The target was an acylphosphatase from Actinomycetes.

Target sequence: MATLTSPAMGRGSASPPAACRRLATLPGVESKKVTVSGRVQGVYFRDTCRRMALAAGVRGWVRNRPDGTVQALFEGEPDAVEQMVAWAHTGPPQAAVSAVEVTSVPASDPVGFRVVG

Starting nanobody (VHH), numbered sequentially along the chain: EVQLVESGGGVVQPGRSLRLSCAASGFIDDDSYMHWVRQAPGKGLEWIGNIRRGDRTFYNPSLKSLVTISRDDSTNTLYLQMNSLRAEDTAIYYCARVEPYYNGDTIRYITKSWGKGTLVTVSS

In silico complex, binder last:
Amino acid sequence: MATLTSPAMGRGSASPPAACRRLATLPGVESKKVTVSGRVQGVYFRDTCRRMALAAGVRGWVRNRPDGTVQALFEGEPDAVEQMVAWAHTGPPQAAVSAVEVTSVPASDPVGFRVVG
Amino acid sequence: EVQLVESGGGVVQPGRSLRLSCAASGFIDDDSYMHWVRQAPGKGLEWIGNIRRGDRTFYNPSLKSLVTISRDDSTNTLYLQMNSLRAEDTAIYYCARVEPYYNGDTIRYITKSWGKGTLVTVSS
């Protein structure tokens, strides 16, 4: 009988240790680092982001970057984090968002949601 | 590409309902995010919500009980149902298409298309 698959051969060396996987994906928790580009500074982005995050029950932080972007960490229930990412596509009323980059990161268990720069 | 045209706007009385449409001129990828956004007179853009594959929707919490977003993939049409309209809902309503681009663990979302908008006036 012919072998139907060899998935174990390709994934054995790329599989992270269980500890690394737990750090990256806790049960019921997502953590996303988001970078927002466009006309996004000086438009109340950080204040609005904090208000939206608190309303959604999302923990993390938001800051302006020297390159003109806004960066945030969103951590919490998967659907709540996805709501924040979806909002970031347009941002607050005064913003003109051109791009949003989203990267999954290990959970860091931040307290509340804070503006940090 | 793909062009978006909103329709269904007009003058309505407070308390009524209205359904807006956004017709796309071409294929919309299943991974596309379709957004509704509005701009009231003298204000900036306010995000209403979006819909993506699997009919998953996310809404601005302040509007969640008043709006429903849906789409019909067979006709490439996005819908916004608005209920219990109030004067503050007077705005130009736009749809927008956002595409994801994947690079390893990073997803870059880029807005590709905006519609021209449709005006809704809520007046007694």

All structures and binding effects here were computed, and only experiments could confirm them.

The first mutant modeled combined R52S, T106W, Y109F and T111L, and it appeared to impair binding severely. In the starting design, which served as the reference, binder Arg52 formed a salt bridge with target Glu82, and binder Thr106 hydrogen-bonded to target Thr103. Binder Tyr109 lay against target His89, Val100 and Val102, while binder Thr111 only grazed the surface. The mutant could not be placed reliably on the target, and no single edit could be blamed. None was kept.

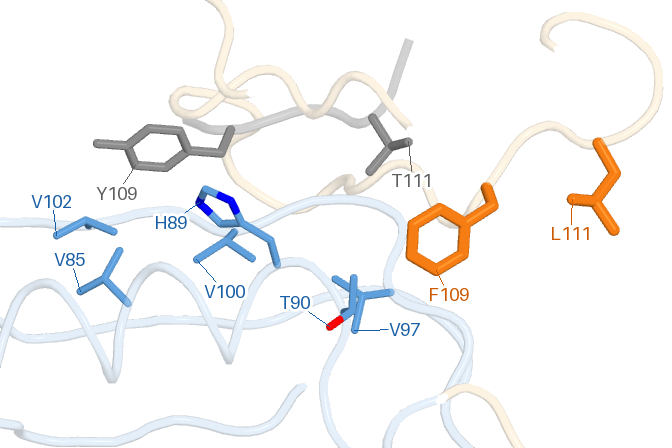
Y109F and T111L overlaid on the reference pose, with old side chains in gray, new ones in orange, and target Val85, His89, Thr90, Val97, Val100 and Val102 in blue. Dashes in these pictures mark polar contacts in a single prediction; a bond that most other predictions lack is treated as absent in the text.

Under Y109W, the interface was predicted to become weaker. The CDR3 tyrosine had rested between a target helix, at His89, and a target strand, where its backbone hydrogen-bonded to that of Val100. Tryptophan gave no dependable pose, perhaps because its larger ring system fitted this space poorly. The binder kept Tyr109.

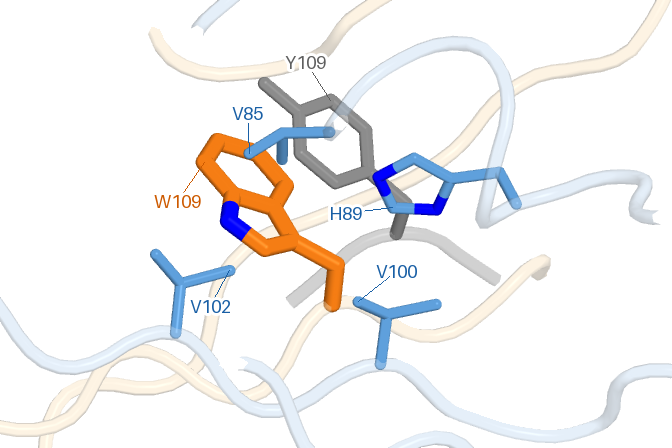
Y109W beside target Val85, His89, Val100 and Val102.

According to the structural model, R108W greatly decreased binding. Arg108 in CDR3 had lain along target Glu101 and formed a salt bridge with it. The mutant's position on the target was uncertain, but a neutral, rigid indole could not have supplied that charge pairing, which probably contributed to the loss. The edit was dropped.

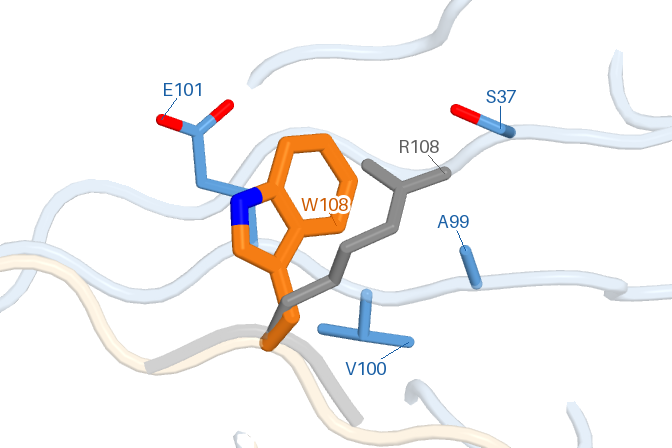
R108W with target Ser37, Ala99, Val100 and Glu101.

When it came to Y33F, F58S, T106L and R108K together, predicted binding got much worse. In the reference, binder Tyr33 leaned on target His89, and binder Phe58 covered target Asp79, Glu82 and Gln83. The edits removed the ring at binder position 58 and the hydroxyls at 33 and 106, and shortened the cation facing target Glu101. No trustworthy pose emerged and the effects could not be separated, so the reference stood.

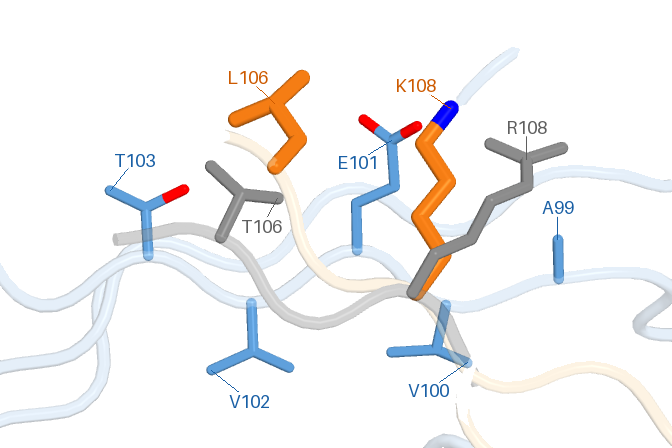
T106L and R108K overlaid on the reference pose, with target Ala99, Val100, Glu101, Val102 and Thr103.

Next F58Y was examined, and computed binding was enhanced by it. Both rings at this CDR2 position lay across Asp79, Glu82 and Gln83 of the target helix, so the contacts alone did not explain the gain. Tyrosine plausibly suited this polar, acidic patch by adding a hydroxyl while preserving the flat packing surface. This mutant became the reference.

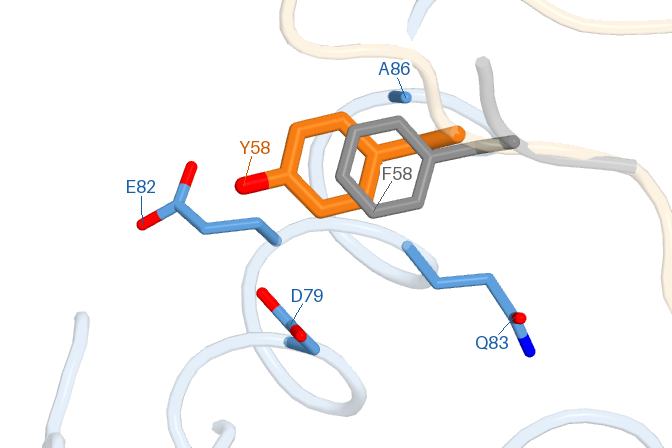
F58Y against target Asp79, Glu82, Gln83 and Ala86.

Relative to the reference, I107T with I110T strengthened the predicted association. CDR3 position 107 kept its backbone hydrogen bond to target Val102. Binder Ile110 had only brushed target Ser98 and Ala99, whereas the smaller threonine settled against Ala99. Elsewhere, binder Tyr58 gained a hydrogen bond to target Asp79, and binder Pro61 regained contact with target Met52. Threonine, polar yet still β-branched, may have suited an extended segment running beside the target strand. Neither edit was isolated, and both were carried forward.

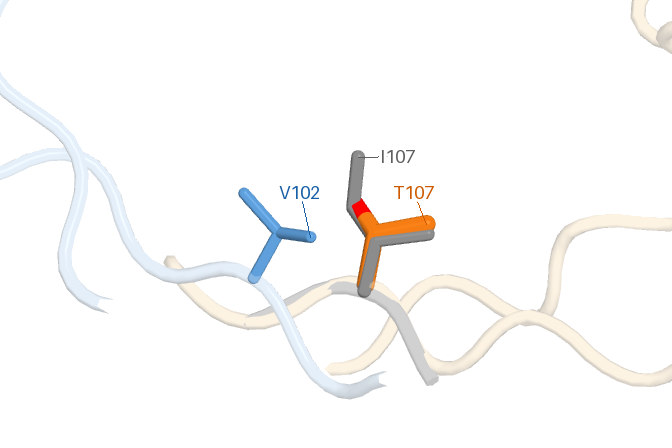
I107T next to target Val102.

The edit modeled in this case was D55G, and it appeared to impair binding. Neither aspartate nor glycine at this CDR2 position made lasting contact with the target, leaving no direct explanation. Glycine might have made the loop more flexible and costlier to order on binding. The binder retained Asp55.

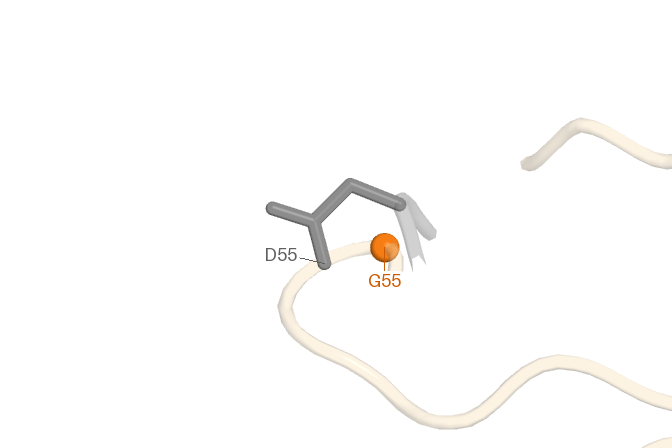
D55G, with no target residue near enough to be drawn.

Under Y58F, Y59P, Y109K and T110N, the interface was expected to become far weaker, and no reliable pose was found. The binder lost the Tyr58 hydroxyl facing target Asp79, the Tyr109 ring against target His89 and Val102, and the threonine on target Ala99. Binder Tyr59 had scarcely reached target Gln83, but proline there could have distorted the CDR2 backbone. Any of these might have mattered, and all were discarded.

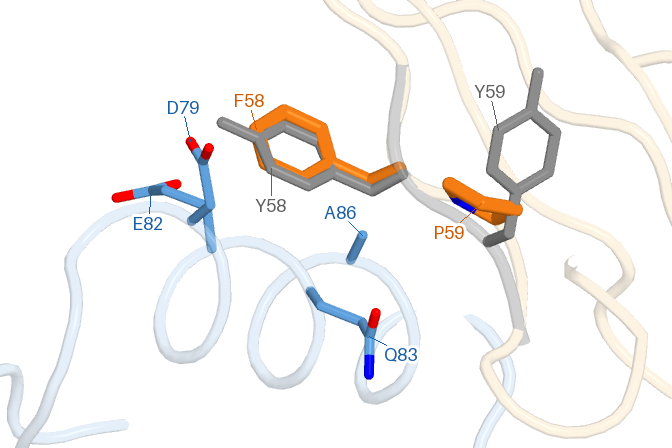
Y58F and Y59P overlaid on the reference pose, with target Asp79, Glu82, Gln83 and Ala86.

According to the structural model, R52T decreased binding. Arg52 in CDR2 had paired with target Glu82 in the starting design, but it held no persistent contact in the current reference, and neither did threonine. Binder Tyr109 even gained packing against target Val100, so the contacts did not account for the decline. A looser attraction between arginine and the acidic helix may have been lost. The arginine stayed.

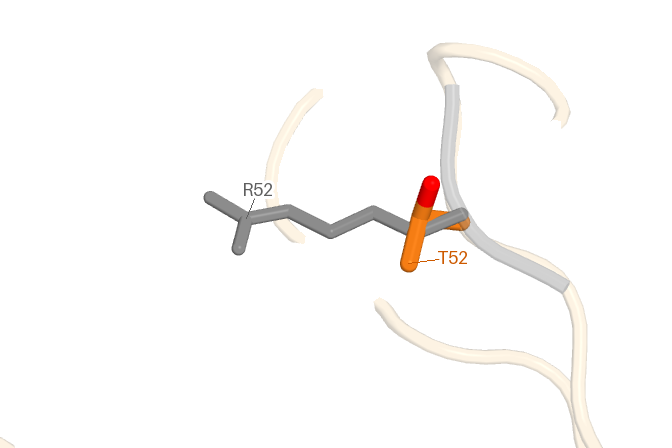
R52T, with no target residue within drawing range.

As for D30S, S32Y, Y101R and T111I, predicted binding got better. Binder positions 30 and 32 in CDR1 and 101 in CDR3 had no stable contact before or after. The new Ile111 in CDR3 lightly touched target His89, Thr90, Val97 and Ser98, where threonine had made no lasting contact. Binder His35 gained a hydrogen bond to target His89 and binder Tyr109 packed against target Val100, while binder Trp47 lost target Thr90. The credit could not be assigned to one edit, and the whole set entered the reference.

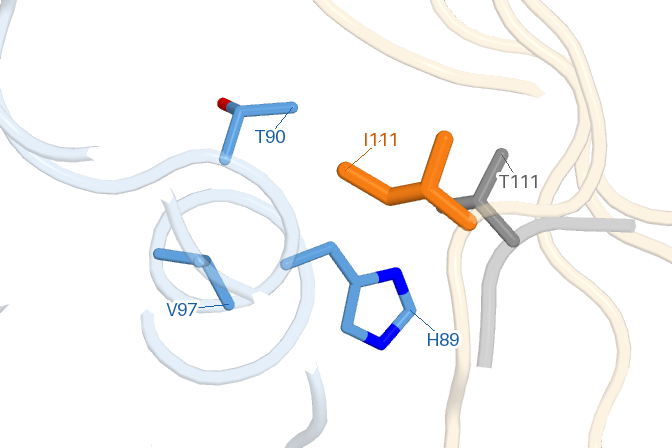
T111I near target His89, Thr90 and Val97.

Here Y109M was examined, and computed binding was sharply diminished by it. Methionine preserved the backbone hydrogen bond to target Val100 and the contact with target His89, but lost the tyrosine's packing against target Val100 and Val102. This suggested that backbone pairing was not enough, and that a slim, flexible side chain could not span helix and strand as the ring had. The edit was not kept.

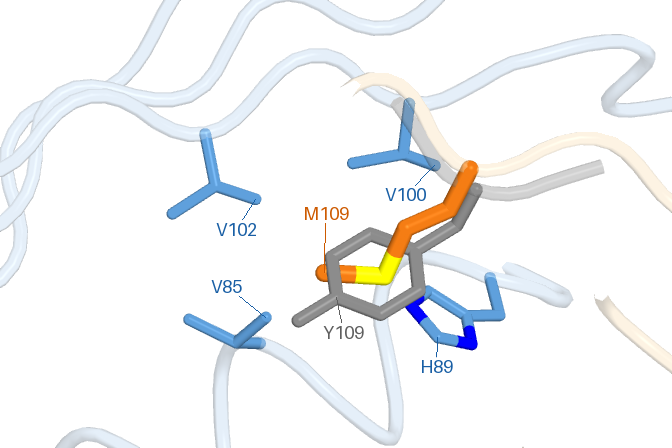
Y109M among target Val85, His89, Val100 and Val102.

Compared with the reference, G54D strengthened the modeled association. Neither residue at this CDR2 position engaged the target steadily, and the salt bridge from binder Arg56 to target Asp79 disappeared, so the contacts offered no reason for the gain. Replacing glycine may have restrained the loop in a useful shape. The edit was carried forward.

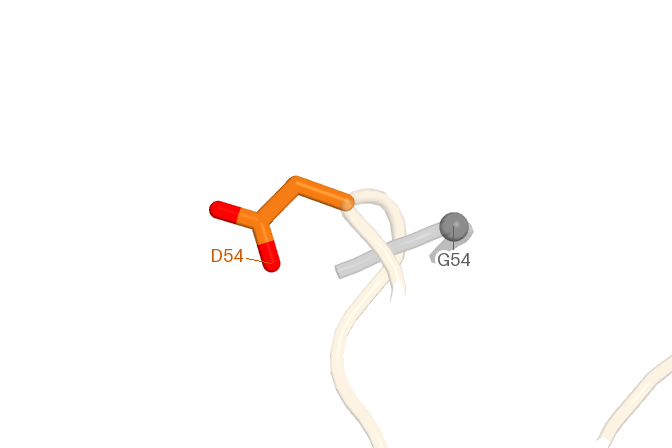
G54D, with no target residue close enough to show.

The next mutant modeled carried Y102R, which appeared to impair binding. This CDR3 position had no sustained target contact with either side chain, although binder Pro61 lost its packing against target Met52. An indirect effect on loop shape or binder orientation was possible but not established. The binder kept Tyr102.

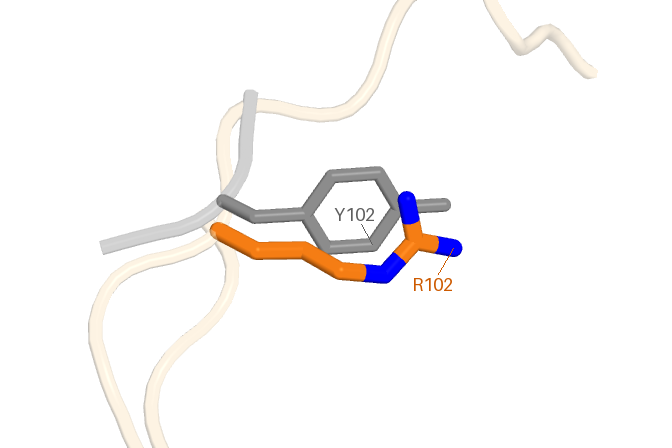
Y102R, with no target residue near enough to appear.

Under P100V, the interface was predicted to become much weaker. Neither residue at this CDR3 position held a target contact, but the interface shifted elsewhere. Binder His35 lost its hydrogen bond to target His89, binder Leu45 lost a backbone hydrogen bond to target Pro93, and binder Trp47 exchanged target Met52 for Thr90. Binder Tyr109 picked up target Val85. Proline restricts the backbone and may have helped shape CDR3 for binding, and it was retained.

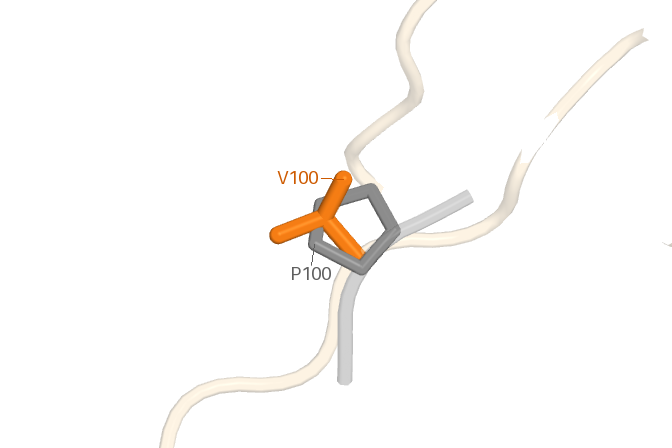
P100V, with no target residue in range to be drawn.

According to the structural model, Y33D increased binding. The CDR1 tyrosine had leaned on target His89, whereas aspartate made no lasting contact. Binder Trp47 again traded target Met52 for Thr90, and the hydrogen bonds from binder His35 and Leu45 were again lost. Because the same shifts had accompanied the opposite outcome with P100V, they could not by themselves explain either result. This mutant became the reference.

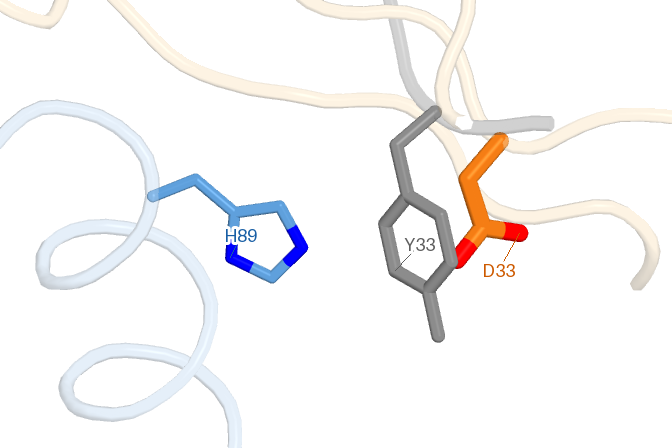
Y33D near target His89.

When it came to Y58D, predicted binding got far worse. Binder Tyr58 had covered target Asp79, Glu82 and Gln83 and hydrogen-bonded to Asp79. The mutant had no convincing placement on the target. Aspartate removed the ring and would have put a negative charge beside the target's carboxylates, so lost packing and repulsion were both likely. The edit was rejected.

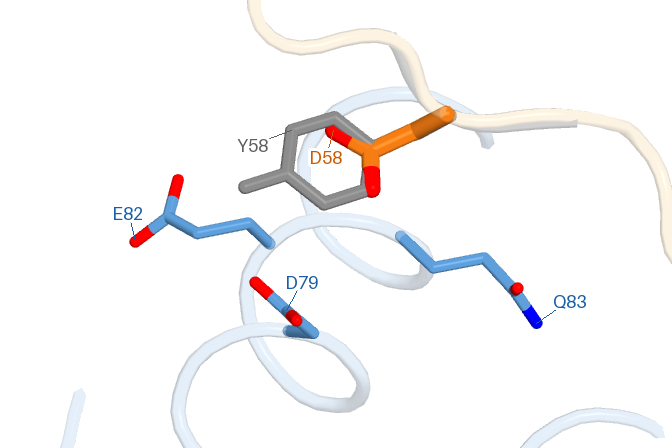
Y58D overlaid on the reference pose, with target Asp79, Glu82 and Gln83.

Then Y58S was examined, and modeled binding was diminished by it. Serine still reached target Gln83 but lost the packing against target Asp79 and Glu82, along with the hydrogen bond. A hydroxyl apparently needed the ring's reach and surface to be useful here. The loss was milder than with aspartate, consistent with serine's lack of charge. The binder kept Tyr58.

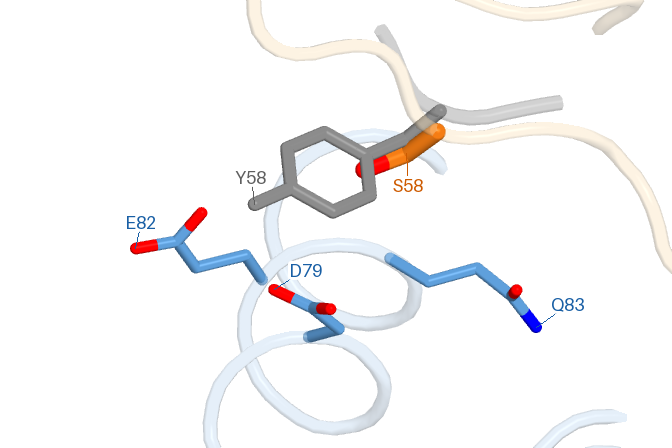
Y58S beside target Asp79, Glu82 and Gln83.

Relative to the reference, T110S did not appreciably alter the predicted association. Thr110 in CDR3 had rested against target Ala99, while serine only skimmed target Ser98 and Ala99. The packing supplied by threonine's methyl group therefore seemed to matter little. The reference was left unchanged.

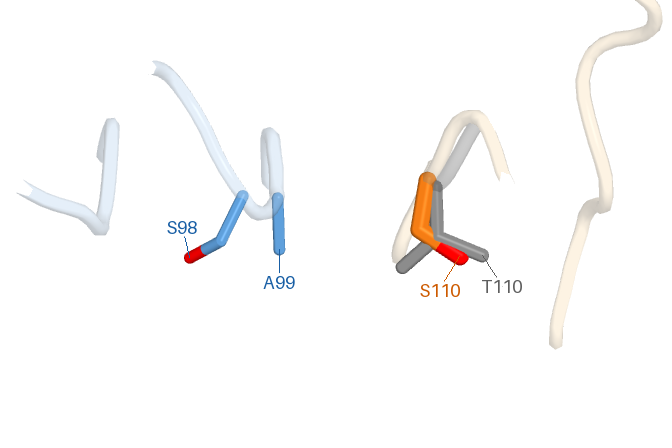
T110S next to target Ser98 and Ala99.

The best design overall was the reference established by Y33D, which was predicted to bind far better than the starting nanobody and had a confidently modeled interface. It carried D30S, S32Y, Y33D, G54D, F58Y, Y101R, I107T, I110T and T111I.

Final sequence: EVQLVESGGGVVQPGRSLRLSCAASGFIDSDYDMHWVRQAPGKGLEWIGNIRRDDRTYYNPSLKSLVTISRDDSTNTLYLQMNSLRAEDTAIYYCARVEPRYNGDTTRYTIKSWGKGTLVTVSS

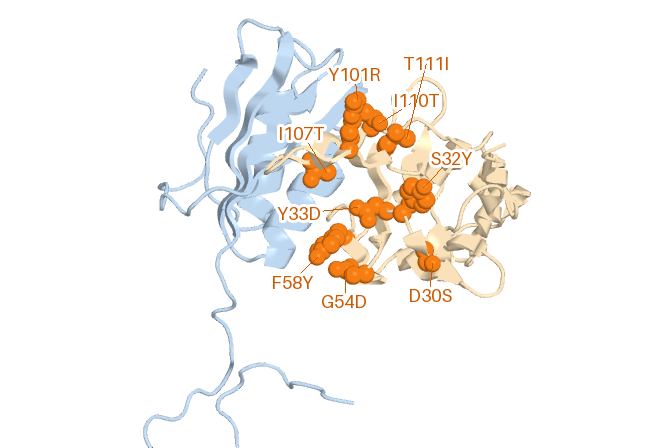
The whole final complex, with the target in pale blue, the binder in pale orange, and side chains that differ from the start as orange spheres.

The predictions favored a binder that paired CDR3 with the target strand from Ala99 to Thr103 while covering the neighboring helix. Binder positions 107 and 109 supplied backbone hydrogen bonds to target Val102 and Val100, and binder Thr106 hydrogen-bonded to target Thr103. Tyrosine was preferred at binder position 109, where it bridged target His89 and Val102, and arginine at 108, opposite target Glu101. Threonines at binder positions 107 and 110 did better as a pair than isoleucines, and serine served about equally well at 110.

On the helix, the predictions favored tyrosine at binder position 58, with its ring across target Asp79, Glu82 and Gln83 and a hydrogen bond to Asp79. They also favored binder Arg52, which paired with target Glu82 in the final model. Binder His35, Trp47, Pro61 and Val98 covered the surface formed by target Met52, Gln83, Ala86, Trp87, His89 and Thr90, although they were never varied.

The changes to avoid, by these predictions, were a small or acidic residue at binder position 58, tryptophan or methionine at 109, tryptophan at 108 and threonine at 52. Loop residues without steady target contacts also mattered, possibly through loop shape: the models favored keeping binder Asp55, Pro100 and Tyr102, and placing aspartate at binder positions 33 and 54.